Engineer: The binder covers an exposed strand and a neighbouring helix on the target, a Rho termination factor N-terminal domain-containing protein from an unclassified Idiomarina.

The target sequence is: MSETKENIVLAMPARINGKLVPVTDEPVSVSAEVAEQLRAAGAVKEQEQKQRTLNDLKVDELKTIATAKGIEGADGMKKADLVEALEKLEADQ

The starting minibinder is: DRARFILIFKDLSEREIEEIERIAEEFFKSLGGDELSPEDARRLARLIRKYLGYRVKIAGNVIIFRR

Co-folded model of the target and the binder:
Amino acid sequence: MSETKENIVLAMPARINGKLVPVTDEPVSVSAEVAEQLRAAGAVKEQEQKQRTLNDLKVDELKTIATAKGIEGADGMKKADLVEALEKLEADQ
Amino acid sequence: DRARFILIFKDLSEREIEEIERIAEEFFKSLGGDELSPEDARRLARLIRKYLGYRVKIAGNVIIFRR
Repeated sequence: MSETKENIVLAMPARINGKLVPVTDEPVSVSAEVAEQLRAAGAVKEQEQKQRTLNDLKVDELKTIATAKGIEGADGMKKADLVEALEKLEADQ
Repeated sequence: DRARFILIFKDLSEREIEEIERIAEEFFKSLGGDELSPEDARRLARLIRKYLGYRVKIAGNVIIFRR
């Protein structure tokens, strides 16, 4: 599945697939290959990437991760709560 | 050897980007698209440096333009 799309927020204007894409706060949907090239060039804002990664996981996956990291009551938590707890735990590291 | 290149405009105004895009579009038009060999990418970089005076860096399939 090599054509998976990713949403990224540009840090600088870029011409992608023949189109000039400006810098906005709105994510741009690009192929995973393009996203990696943009990241390597430093053209992607980091904060949008981190949030999207956790939100892309299924709730069952988030529960497993939270339990492995020692978060109590993870089995009864909603997806949004799991994402917030994991982000908070990463900030303490 | 030919690849689809991404052009990145670092710390440039809209006017400066338009200058580069005018040359780049004519260059791509002569090639039939924006798939470039490494040699083609170097040629575009030389044109931009010569006629507009911007700094140009090539990293893999990415061309970065800056003042």

How do they meet?

Analyst: All structures and binding effects here are computed, not measured. The binder's first strand pairs with the target's backbone at Pro13 and Arg15, while its first helix lies against target Arg15 and Leu20. Each candidate is compared with the reference, the best design so far.

Engineer: What does R4Y/K10I/D34N do?

Analyst: Binder Arg4 hydrogen-bonds to target Asn17, Lys10 rests on target Met12, and Asp34 grazes target Asn17 and Gly18. The candidate is predicted to impair binding. Ile10 keeps its contact and Asn34 hydrogen-bonds to target Arg15, but Tyr4 only brushes Asn17. No single swap can be blamed.

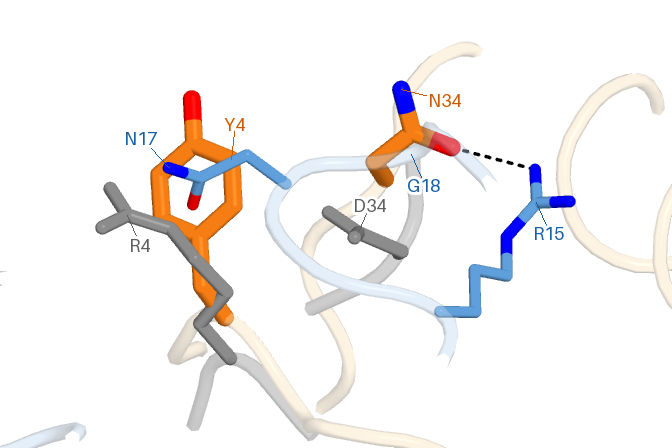
D34N and R4Y beside target Arg15, Asn17 and Gly18, with old side chains gray, new ones orange and target residues blue. In every panel, a dashed line is a polar contact in that particular model; the description keeps to bonds found in a majority of the models.

Engineer: How about F9W/F28Q?

Analyst: Binder Phe9 makes a backbone hydrogen bond with target Pro13 and nestles against Pro13, Ala14 and Leu20; Phe28 touches target Arg15. Predicted binding is greatly reduced. No reliable bound arrangement emerges, so it is only a guess that tryptophan is too bulky.

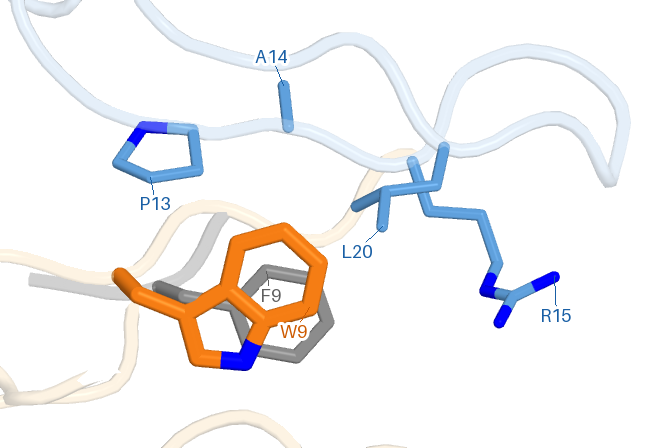
F9W beside target Pro13, Ala14, Arg15 and Leu20.

Engineer: And F9L/V62H?

Analyst: This replaces the same Phe9, along with binder Val62, which skims target Gln37 and Ala41. The pair is predicted to impair binding severely, and the binder cannot be placed with confidence. Leucine may lack the flat face that suits target Pro13, though the histidine could also matter.

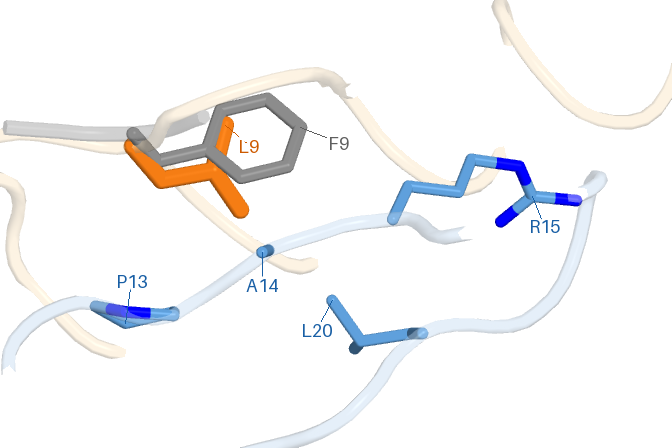
F9L beside target Pro13, Ala14, Arg15 and Leu20.

Engineer: What happens with L7F/A24I/K57S?

Analyst: Binder Leu7 pairs with the backbone of target Arg15 and leans on that residue; Ala24 and Lys57 have no lasting target contact. Predicted binding is improved, and this becomes the reference. Phe7 keeps both interactions and Ile24 reaches Arg15, while binder Phe28 loses touch with it. The larger side chains may cradle the arginine better, although their effects are not separated.

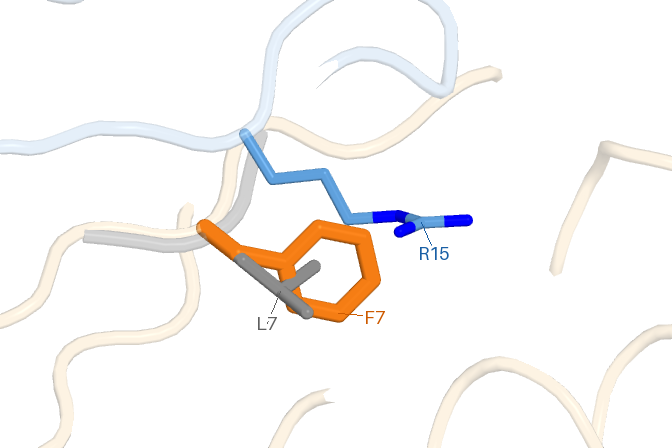
L7F beside target Arg15, with the old binder laid onto the new pose.

Engineer: From there, what about R4Y/V62Q?

Analyst: Binder Arg4 lies against target Asn17 and hydrogen-bonds to it, while Val62 just reaches the target helix. These swaps are predicted to impair binding. Gln62 gains a hydrogen bond to the backbone of target Gln37, but Tyr4 finds no stable partner. Tyrosine here has accompanied a setback twice, which makes it suspect.

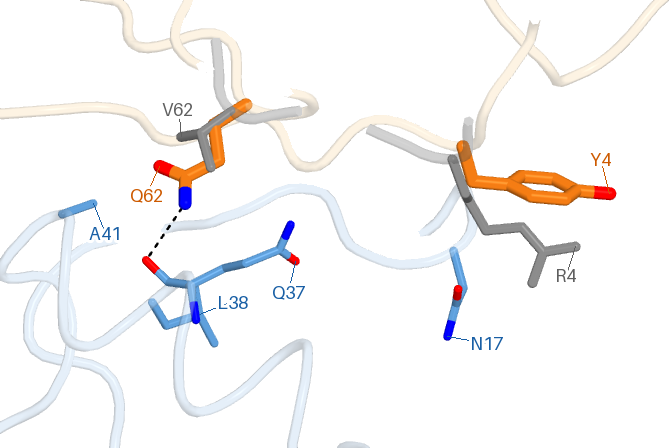
V62Q and R4Y beside target Asn17, Gln37, Leu38 and Ala41.

Engineer: How does R4N/F9Y fare?

Analyst: Binder Arg4 holds target Asn17, and Phe9 covers the patch around target Pro13. Predicted binding is essentially unchanged, so the reference stays. Asn4 lets go of Asn17, while Tyr9 retains the backbone bond and contact with target Pro13 and Leu20. A six-membered aromatic ring seems to preserve the fit.

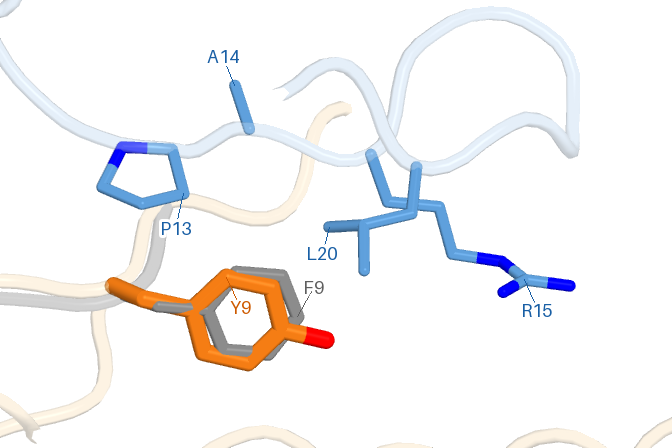
F9Y beside target Pro13, Ala14, Arg15 and Leu20.

Engineer: What comes of I6L/A59Y?

Analyst: Binder Ile6 sits against target Val34 and Gln37; Ala59 has no consistent contact. Predicted binding stays about level, and neither swap is kept. Leu6 additionally reaches target Ile16 and Leu38, binder Asn61 hydrogen-bonds to Gln37, and Tyr59 stays unengaged. Broader contact does not guarantee a gain.

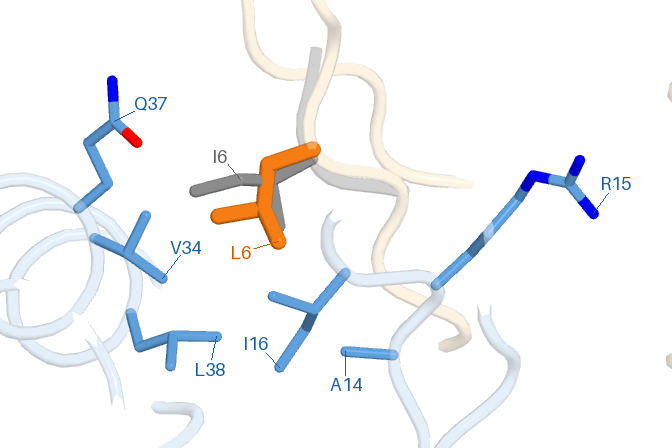
I6L beside target Ile16, Val34, Gln37 and Leu38.

Engineer: And F7E/I8M?

Analyst: In the binder's pairing strand, Phe7 holds target Arg15 and Ile8 touches target Met12 and Leu38. Predicted binding is sharply reduced, with no dependable placement. Glutamate might seem a natural partner for arginine, but it gives up the ring, and both swaps may weaken the strand.

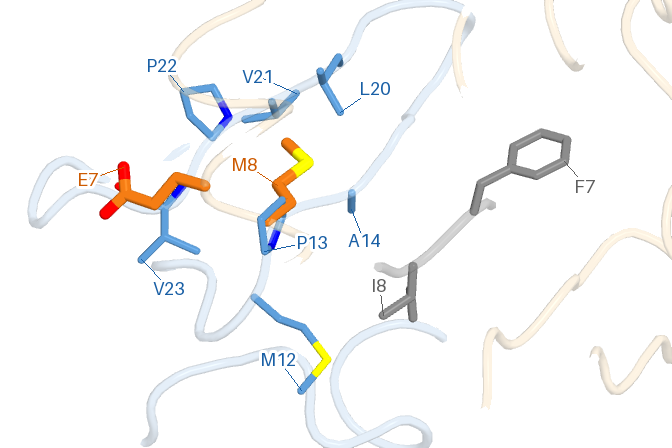
I8M and F7E laid onto the earlier pose, near target Met12, Pro13, Ala14 and Leu20.

Engineer: What about F9V/A59I/V62I?

Analyst: Binder Phe9 covers target Pro13, Ala14 and Leu20, whereas Ala59 and Val62 make little or no contact. The trio is predicted to impair binding greatly, leaving the complex uncertain. Valine generally suits strands, but may be too short to replace the ring.

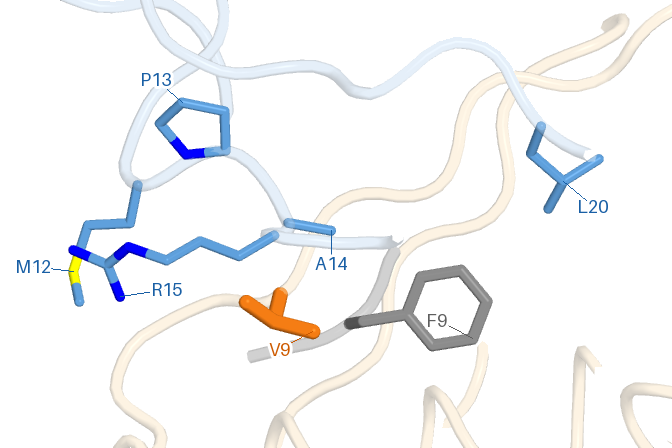
F9V beside target Met12, Pro13, Ala14, Arg15 and Leu20.

Engineer: How does I8V/F9Y compare?

Analyst: Binder Ile8 meets target Met12 and Leu38, next to Phe9 on the Pro13 patch. Predicted binding is effectively unchanged, and the reference stands. Val8 touches target Met12 and Ala43, and Tyr9 again keeps the backbone bond. Both positions appear to accept close chemical relatives.

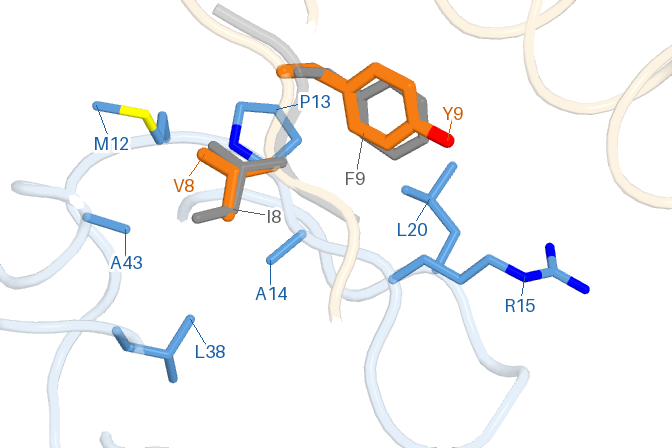
F9Y and I8V beside target Met12, Pro13, Leu20, Leu38 and Ala43.

Engineer: What does I24D/I64S do?

Analyst: Binder Ile24 rests on target Arg15; Ile64, in the third strand, has no regular target partner. Predicted binding is reduced. Asp24 forms a salt bridge with Arg15, but binder Arg4 loses its hydrogen bond to target Asn17. The charge pair may not repay the lost hydrophobic contact, or Ser64, still off the target, may loosen the binder's fold.

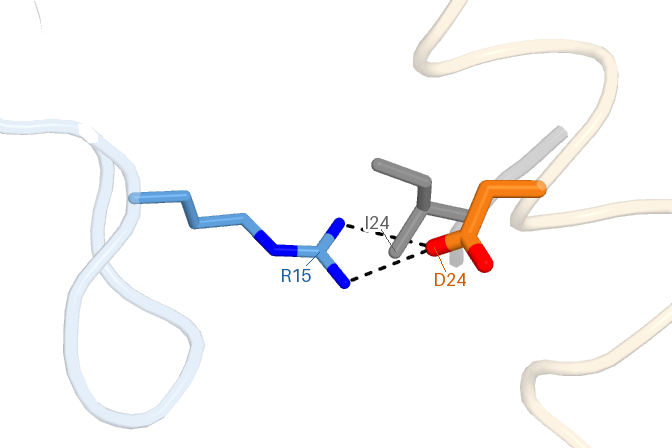
I24D beside target Arg15.

Engineer: And E25N/S57D?

Analyst: Binder Glu25 forms a salt bridge with target Arg15, while Ser57 is unengaged. This leaves predicted binding about the same, and the swaps are dropped. Asn25 hydrogen-bonds to Arg15 and Asp57 adds no contact, suggesting that a neutral polar group can serve at position 25.

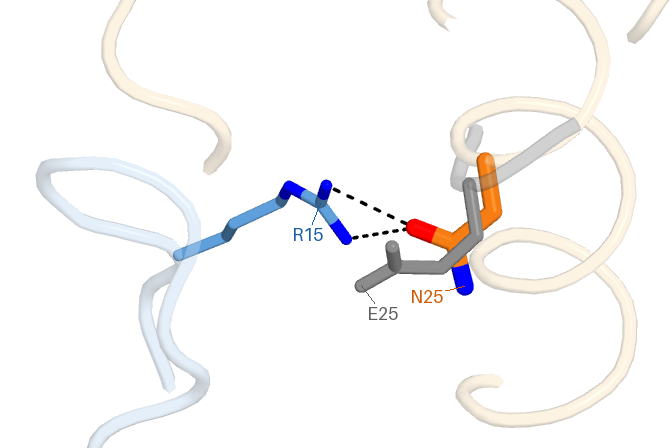
E25N beside target Arg15.

Engineer: What happens with D1S/R4N?

Analyst: Binder Asp1 has no persistent contact, and Arg4 bonds to target Asn17. The candidate is predicted to improve binding and becomes the reference. Neither new residue touches the target steadily, so contacts do not explain the gain. Losing arginine's hydrogen bond is therefore unlikely to account by itself for the Tyr4 results.

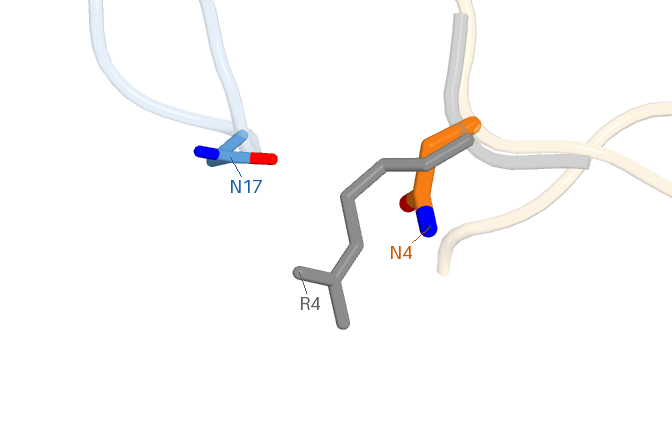
R4N beside target Asn17.

Engineer: On that background, how about I6L/E25D?

Analyst: Binder Ile6 meets target Val34 and Gln37, and Glu25 now only grazes target Arg15. Predicted binding is improved, and both swaps enter the reference. Leu6 adds target Ile16 and Leu38, Asp25 makes a salt bridge with Arg15, and binder Phe9 also reaches that arginine. Since Leu6 brings no gain alongside Tyr59, the benefit may depend on Asp25 or the changed background.

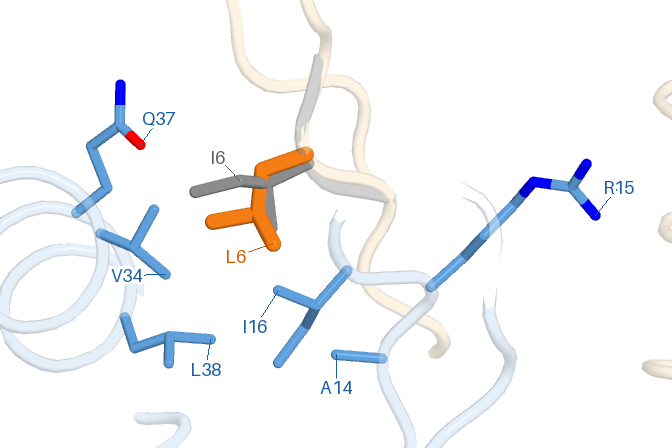
I6L among target Ile16, Val34, Gln37 and Leu38.

Engineer: What comes of L6T/F7W/E21V?

Analyst: Binder Leu6 lies between the target's strand and helix. Phe7 and Glu21 both press on target Arg15, the latter with a salt bridge. These swaps are predicted to impair binding severely. Thr6 hydrogen-bonds to target Gln37 and touches Leu38 but loses Ile16 and Val34. Trp7 keeps the Arg15 contacts, while Val21 meets target Leu20 instead. Thinner packing and the missing salt bridge are both plausible causes.

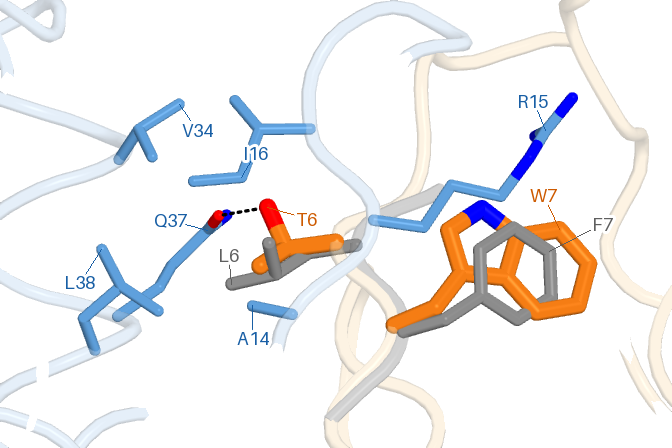
L6T and F7W beside target Arg15, Ile16, Val34, Gln37 and Leu38.

Engineer: And F5L/V62P?

Analyst: Binder Phe5 brushes target Arg15, and Val62 now rests on target Gln37. Predicted binding is greatly reduced. Both new residues make only glancing contacts, and binder Asn4 loses a hydrogen bond to target Asn17 that it has in the current reference. Proline, lacking a backbone hydrogen donor, may distort the third strand.

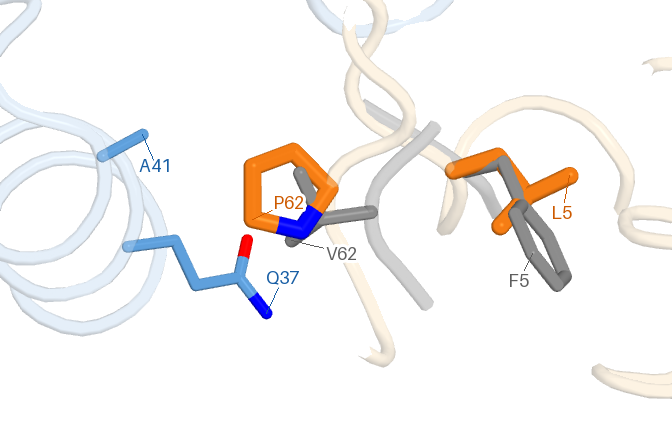
V62P and F5L with target Gln37 and Ala41.

Engineer: How does F9N/E21R/I24F fare?

Analyst: Binder Phe9, Glu21 and Ile24 all touch target Arg15, with Phe9 also covering the Pro13 patch. The combination is predicted to impair binding heavily, and no trustworthy arrangement results. Removing the ring and placing a positive charge near Arg15 could each contribute.

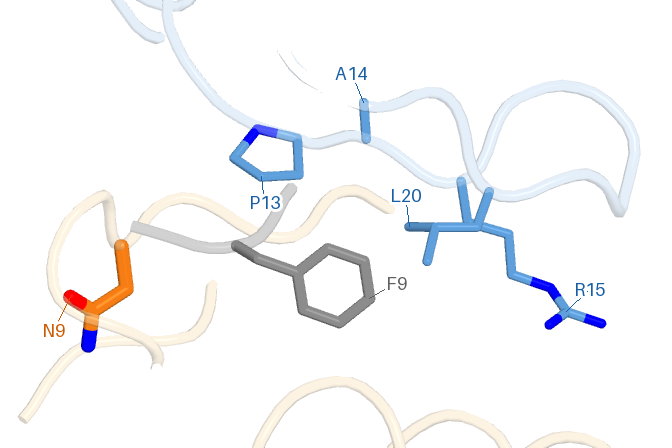
F9N laid onto the earlier pose, beside target Pro13, Ala14, Arg15 and Leu20.

Engineer: What about L6S/A59S?

Analyst: Binder Leu6 contacts target Ile16, Val34, Gln37 and Leu38, and Ala59 now lies against target Thr64 and Thr67. Predicted binding is steeply reduced. Ser6 hardly reaches its neighbours and Ser59 loses steady contact, although binder Ile8 gains target Ala14. As with threonine, a small polar residue at position 6 probably leaves the hydrophobic groove underfilled.

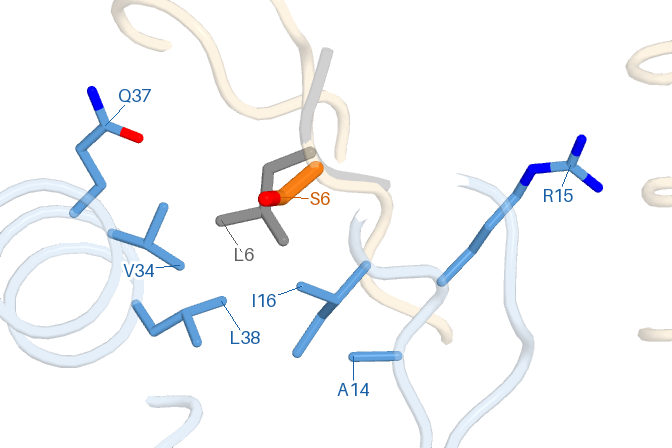
L6S beside target Ile16, Val34, Gln37 and Leu38.

Engineer: Which design comes out best overall?

Analyst: The one carrying D1S/R4N/I6L/L7F/A24I/E25D/K57S. Its predicted binding is greatly improved over the start, and its interface is modelled with confidence.

Its sequence is: SRANFLFIFKDLSEREIEEIERIIDEFFKSLGGDELSPEDARRLARLIRKYLGYRVSIAGNVIIFRR

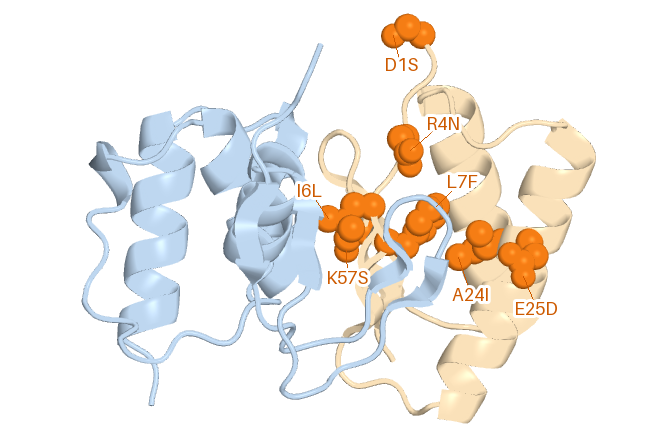
The final complex, with the target pale blue, the binder pale orange and side chains that differ from the start as orange spheres.

Engineer: So what does this target want from a binder?

Analyst: The predictions favor a strand that pairs with target Arg15 and Pro13 through binder positions 7 and 9. Phenylalanine suits both, and tyrosine is tolerated at 9. Position 6 favors leucine or isoleucine against the target helix, and position 8 isoleucine or valine against target Met12. Around Arg15, the favored binder combines nonpolar Phe7 and Ile24 with acidic Glu21 and Asp25. At the edges, binder Asn4 meets target Asn17, Val62 meets target Gln37, and Ala59 and Ile64 reach target Thr64, Thr67 and Ala68.

Because the swaps come in groups, the warnings are inferences. The predictions disfavor designs with tryptophan or nonaromatic residues at binder position 9, small polar residues at 6, tyrosine at 4 or proline at 62. They also argue against removing the acid at 21 or trading the nonpolar side chains at 7 and 24 for acids.